Side-chain choices in a minibinder for an SRPBCC family protein

The target is an SRPBCC family protein from Sphaerisporangium.

Target sequence: MTETTTTPTPTLQEVSITRVFDAPRELVFDAWTVAEHFTHWWGPEGTTAPLSEIAIDARPGGHWKALIVMEATEETERAEQPFFGVYRDLVRPEKLSFTLGDPLDPEFLERSAQGEGEELVSVTFAERDGGTEMRFLQVGYLPAETVPLAVEGWGSFFNCLDAYLKTKV

Starting binder sequence: MRRLSEEEVEEFREQAEELKERYEELLEESEDPEEAFRAMIKIVIASGNRRLFMIFFALRNRYQ

Co-folded model of the target and the binder:
């Protein structure tokens, strides 16, 4: 008993972002769920997401994966960051949710098929004067002091989404 | 959703602080902030930790 009395239970943290896009909900939803759209925006500013590395099965229980790439330079090698998820809910064009996990964890797919992942992302899309109000929520066990940085990190992805959507409307 | 242990959360906190400290050191040593960023990204990617990846790009925006 004494070895556990000072160990606090981790608490869930929320990473919450609201963005308004000048695009209809159907297009914003499809930008998340259709690989040919997703490839143009997934990742922070300055990265790419090659279409050949994207697979999206956009249905409850379906898997998705992507690879974020920084291309090689004279001084650095190509750098890659995989992302994996399993969809929970999809109601086009209103909402979607998926789990995120560790892409190197061989048990991730099994846990996510049972609704268990390390984090849960939920996204809603509401009509706003001909555009879309997108509400992004990521829930997970992370240090509370890292939440503002996570907000900024996802914000960079959504800057890329905004730029992409402007090319389509 | 899998509950992370206190140890897993603390390990991430420690990794994030080490990343920040190392990045700041490289920025002081480099004439070009982009060179410091690129030197760090290899380490972040090798970790396989997407949370560190997200934090690292946020730090780039703050430092540039």
């Amino acid at each position: 008993m004494t070895e556990t009395t000072t160990t606090p239970t981790p608490t869930l943290q929320e990473v919450s972002i609201t963005r308004v896009f000048d695009a209809p909900r159907e297009l914003v939803f499809d930008a998340w769920t259709v690989a040919e759209h997703f490839t143009h925006w997934w990742g922070p500013e300055g990265t790419t997401a090659p279409l050949s590395e994207i697979a999206i099965d956009a249905r409850p229980g379906g898997h998705w994966k992507a690879l974020i790439v920084m291309e090689a330079t004279e001084e650095t090698e190509r750098a890659e960051q995989p992302f994996f998820g399993v969809y929970r809910d999809l109601v086009r064009p209103e909402k979607l949710s998926f789990t995120l996990g560790d892409p190197l964890d061989p048990e991730f797919l099994e846990r996510s098929a049972q609704g268990e992942g390390e984090e849960l992302v939920s996204v809603t899309f509401a009509e706003r004067d001909g555009g879309t109000e997108m509400r992004f929520l990521q829930v997970g066990y992370l240090p509370a002091e890292t939440v503002p940085l996570a907000v900024e990190g996802w914000g960079s992805f959504f800057n890329c989404l905004d730029a992409y959507l402007k090319t389509k409307v | 959703m899998r509950r992370l242990s206190e140890e897993e959360v603390e390990e991430f906190r420690e990794q994030a602080e080490e990343l920040k400290e190392r990045y700041e050191e490289l920025l002081e040593e480099s004439e070009d902030p982009e060179e410091a960023f690129r030197a760090m990204i290899k380490i972040v990617i090798a970790s396989g930790n997407r949370r560190l990846f997200m934090i690292f790009f946020a730090l780039r925006n703050r430092y540039q």

Every structure and outcome here is a computed prediction, and none has been measured.

What do I41L and N61K do to the starting design, our first reference? The binder's I41 rests against target M70, while N61 only grazes target E45 and S156.

Result: A predicted loss. L41 adds target A79 and K61 brushes target N159, but the binder's K42 loses its salt bridge to target E77. Either mutation could be responsible.

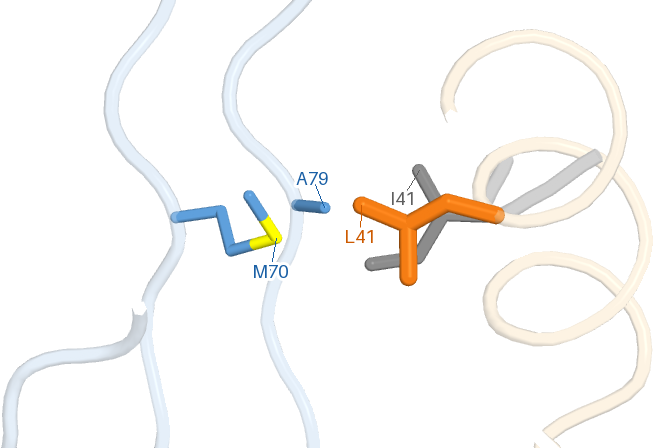
I41L beside target M70 and A79, with the old side chain gray, the new one orange and target residues blue. Throughout, dashed lines are the polar contacts of just the one model drawn; the text follows the consensus of the predictions, so the two can differ.

How does F57P fare, in the binder's third helix, where F57 lies against target P44, T47 and M70?

Result: The predicted loss is large. P57 touches only target G153. Proline removes a broad aromatic surface and a backbone hydrogen-bond donor, so both packing and helix probably suffer.

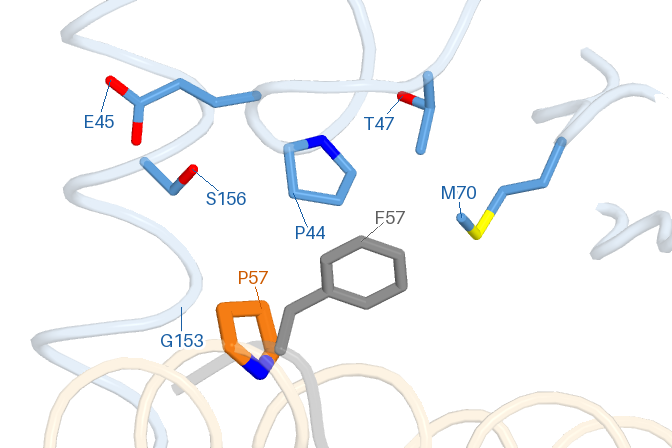
F57P with target P44, T47, M70 and G153.

In the same helix, I55 contacts target T146 and L149. What happens with I55L?

Result: A large predicted loss. L55 keeps L149 but not T146, and the binder's I41 and K42 lose contacts too. The two side chains are isomers, so branching shape seems to matter.

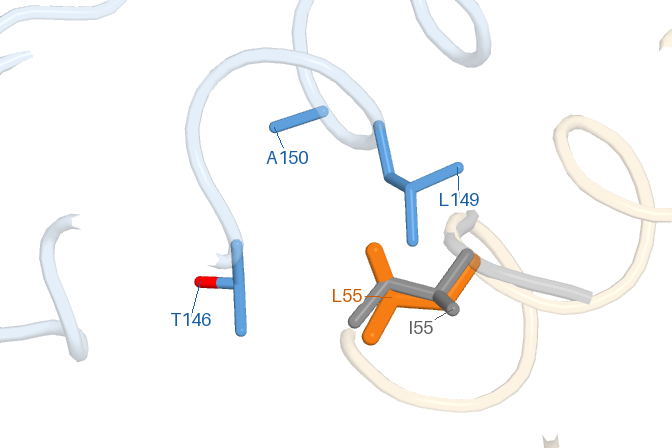
I55L with target T146, L149 and A150.

What about F12N with F57Y? F12, in the binder's first helix, covers target L142 and P143, and F57 meets target P44, T47 and M70.

Result: The pair brings a large predicted loss, with no reliable placement on the target. Both mutations add polarity to nonpolar contacts, a plausible cost, but their effects cannot be separated.

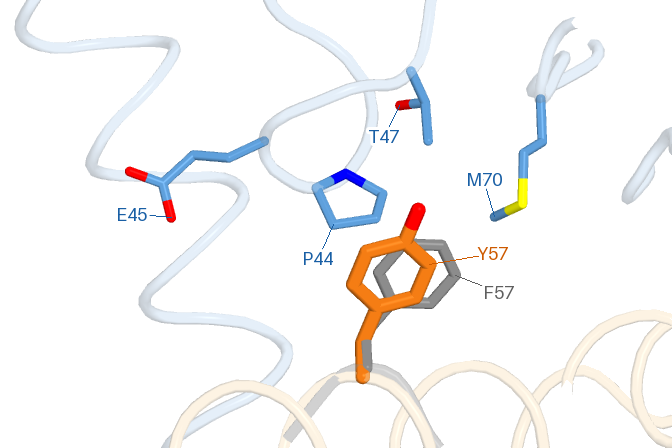
F57Y with target P44, E45, T47 and M70.

The binder's opening loop sets L4 against target Y141. What does L4F do?

Result: A predicted gain, and this variant becomes the reference. F4 keeps Y141 and also reaches target E118. The broader ring probably covers more of this surface.

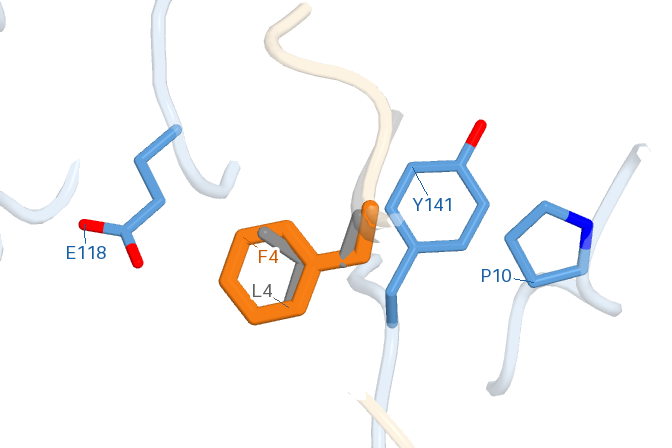
L4F with target P10, E118 and Y141.

F53, in the binder's third helix, sits among target P44, I68, Q81 and F83. How does F53Y compare?

Result: The predicted loss is large, and the binder's position becomes uncertain. Tyrosine adds only a hydroxyl, which may lack room or a hydrogen-bond partner in this mostly nonpolar pocket.

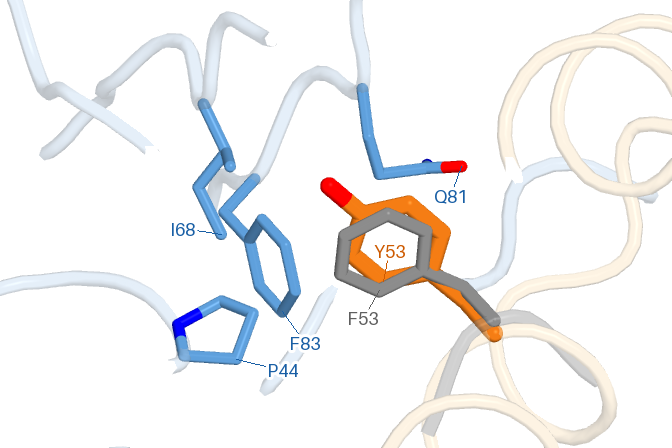
F53Y with target P44, I68, Q81 and F83.

What does F57L do to the binder site that faces target P44, T47 and M70?

Result: This is a predicted loss, though milder than with proline. L57 keeps P44 but trades T47 and M70 for target G153 and F157. Leucine suits a helix, yet apparently cannot replace the ring's reach.

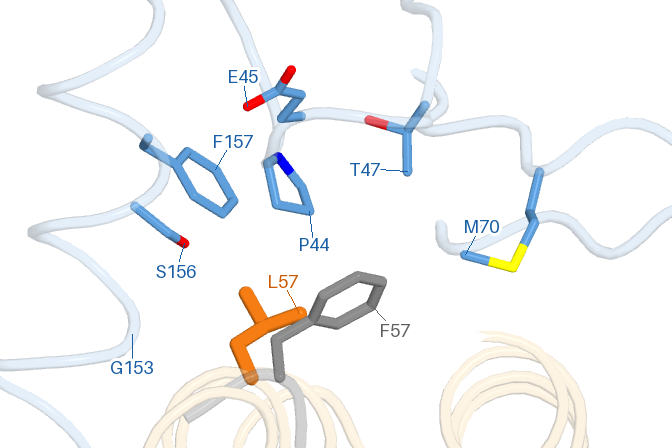
F57L with target P44, T47, M70, G153 and F157.

The binder's R50 lies along target F83 and L100, hydrogen-bonds to the backbone of target G101 and forms a salt bridge with target E119. What follows from R50M?

Result: A large predicted loss, without a trustworthy bound arrangement. Methionine can mimic arginine's nonpolar stem but not its charged tip, so the polar links are the likely missing piece.

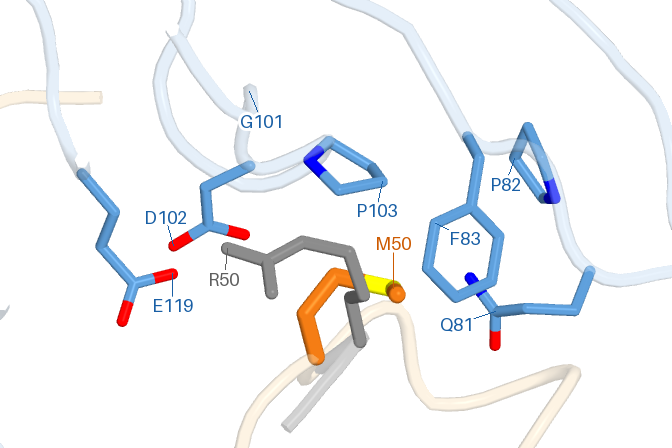
R50M laid onto the reference's pose, with target F83, G101, P103 and E119.

What about R2K in the opening loop? The binder's R2 touches target E118 and the like-charged R111, and shares a backbone hydrogen bond with target G117.

Result: The variant shows a predicted loss. K2 keeps only the R111 contact. The charge is unchanged, so arginine's longer, flatter shape may be what positions the loop.

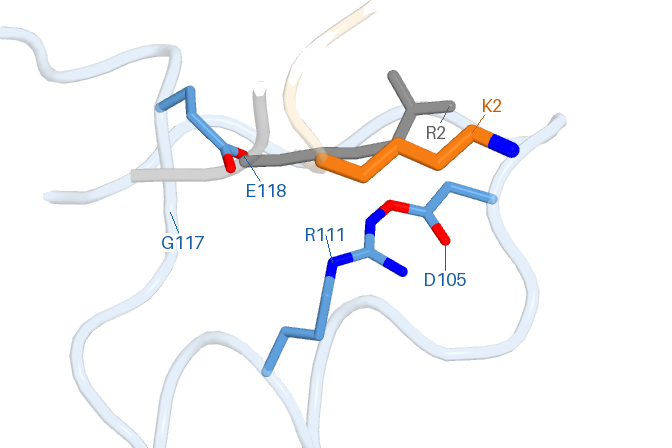
R2K with target R111, G117 and E118.

Near the end of the binder's third helix, L59 leans on target L149. How does L59I do?

Result: It gives a large predicted loss. I59 still touches L149, while binder F57 slips off target M70. Isoleucine's branch near the backbone may disturb the helix, but the contacts hardly explain so big an effect.

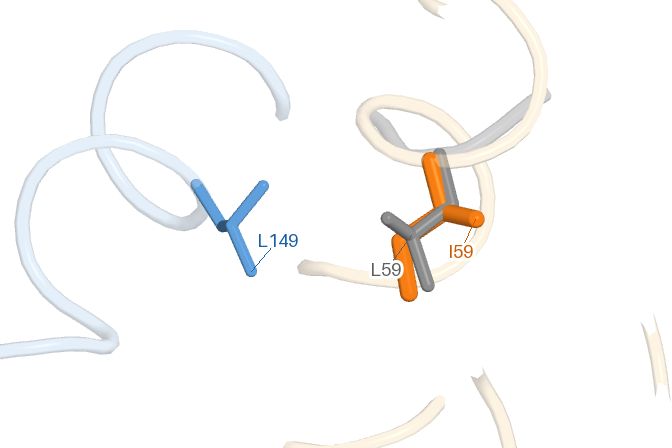
L59I beside target L149.

Back in the opening loop, R3 rests on target Y141. What comes of R3L?

Result: A large predicted loss, with no dependable docking. Arginine can lie across an aromatic ring and complements the nearby acidic residues, so leucine may sacrifice both reach and useful charge.

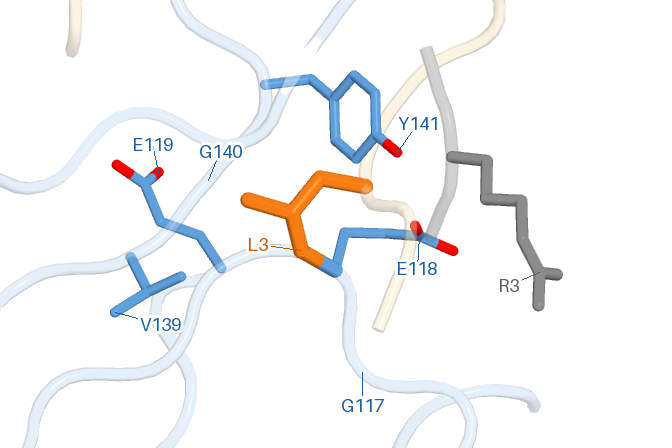
R3L with target E118, E119 and Y141.

K42, in the binder's second helix, forms a salt bridge with target E77. What is the effect of K42R?

Result: The predicted loss is large. R42 merely skims target T76 and E77, and binder R38 and F57 each lose a contact. The bulkier tip may fit poorly despite carrying the same charge.

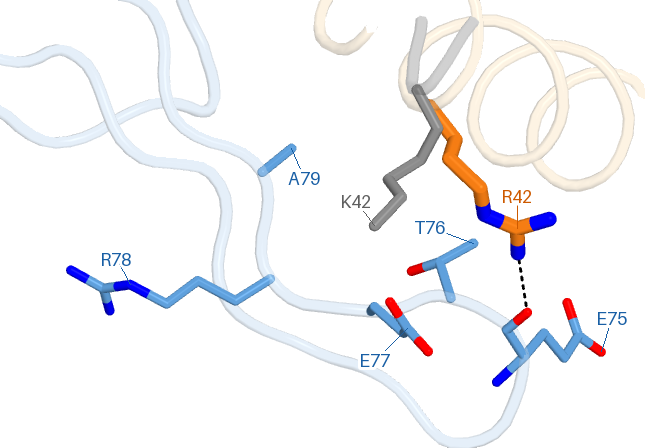
K42R with target T76, E77 and A79.

And what if that same lysine, the partner of target E77, undergoes K42P?

Result: A predicted loss. P42 makes no lasting target contact and may strain the helix. Both replacements forfeit the salt bridge, but the contacts leave unexplained why proline costs less than arginine.

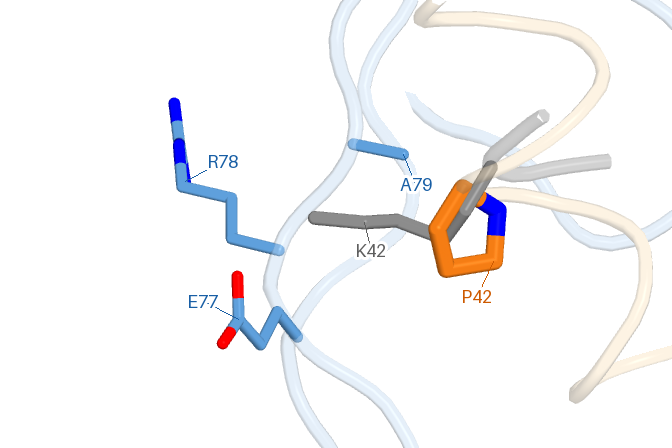
K42P with target E77, R78 and A79.

How do V9Y and A58N act together? V9, in the binder's first helix, touches target P10 and P143, while A58, in the third, touches target L149 and E152.

Result: Together they produce a large predicted loss and no credible pose. Both side chains grow, so crowding is plausible at either site.

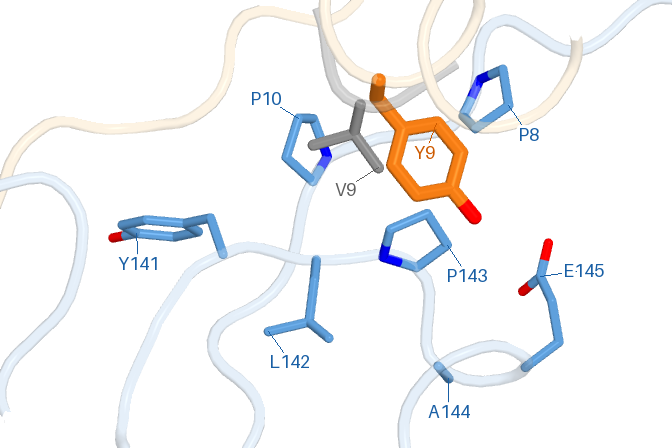
V9Y with target P10, Y141 and P143.

What does A58G do alone, removing the binder's methyl group from beside target L149 and E152?

Result: A predicted gain, making this the new reference. G58 only brushes target L149, E152 and G153. Binder R60 gains a hydrogen bond to target S156, although R51 and R62 lose salt bridges. Removing the methyl may let the helix settle differently against the target, outweighing glycine's usual cost to helix stability.

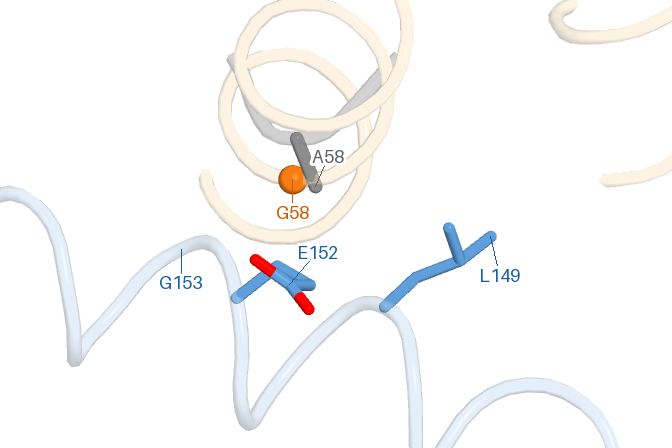
A58G with target L149, E152 and G153.

What about M1G with G58M? The binder's M1 lies against target E118 and E119, and G58 lightly touches target L149, E152 and G153.

Result: The predicted loss is large, and no convincing complex emerges. One mutation strips a loop contact and the other adds bulk close to a target helix. Either or both could matter.

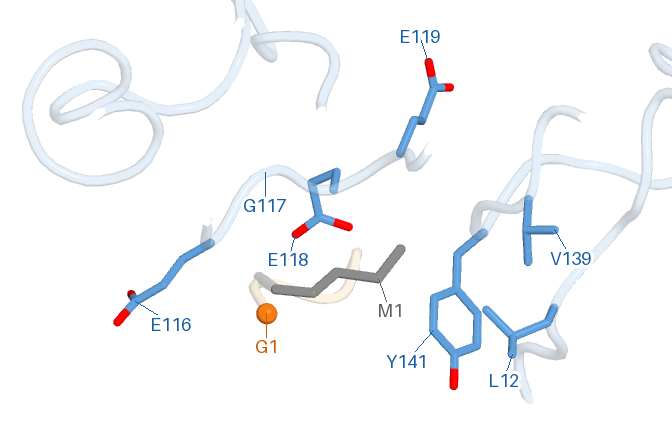
M1G with target L12, E118, E119 and V139.

In the binder's second helix, I41 touches target M70 and I45 touches target A79. How does I41L fare with I45A?

Result: A predicted gain, and both mutations are kept. L41 spans M70 and A79, A45 still meets A79, and the binder's opening loop adds contacts with target T9, E116 and G140. Alanine may leave room for the leucine. However, I45A is never tested alone, and the earlier I41L variant has a different partner mutation and reference, so neither earns sole credit.

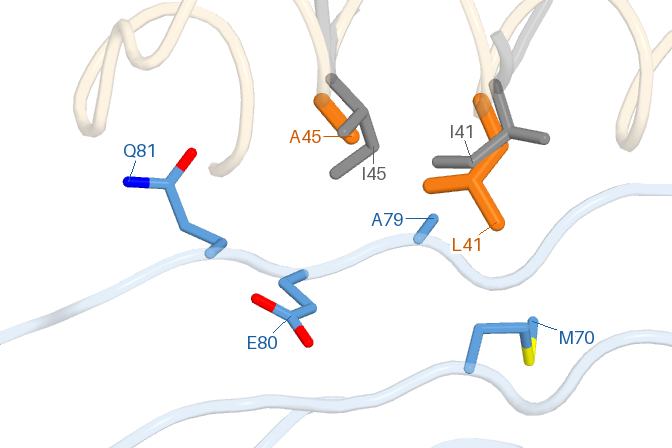
I41L and I45A with target M70, A79, E80 and Q81.

This variant is the best overall. It carries L4F, I41L, I45A and A58G, and shows a large predicted gain over the start, with a confidently modelled interface.

Final binder sequence: MRRFSEEEVEEFREQAEELKERYEELLEESEDPEEAFRAMLKIVAASGNRRLFMIFFGLRNRYQ

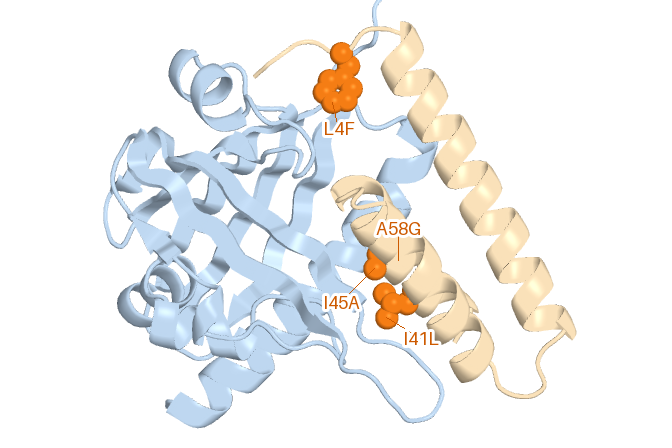
The final complex, with the target pale blue, the binder pale orange and side chains that differ from the start as orange spheres.

So what does this target want from a binder? The predictions favor a third helix that combines nonpolar packing with a charged anchor. Binder R50 links to target G101, E118 and E119, F53 fills the pocket around target I68 and F83, and F57 covers target P44. Binder I55 and L59 each need their own branching shape against target L149, while glycine is preferred to alanine at 58. M54, never varied, nestles against target W154 and F157.

In the opening loop, the predictions favor arginine at 2 and 3 and an aromatic ring at 4, facing the target surface around E118 and Y141. In the second helix, they favor lysine at 42 for target E77, and leucine at 41 paired with alanine at 45 near target M70 and A79. The first helix keeps nonpolar V9 and F12 against target P143, though neither is tested alone.

The predictions argue against proline at binder positions 42 and 57, a hydroxyl on the ring at 53, and removing the charge at 3 or 50. They also discourage treating similar residues as interchangeable, since swaps between lysine and arginine at 2 and 42, or leucine and isoleucine at 55 and 59, all bring predicted losses.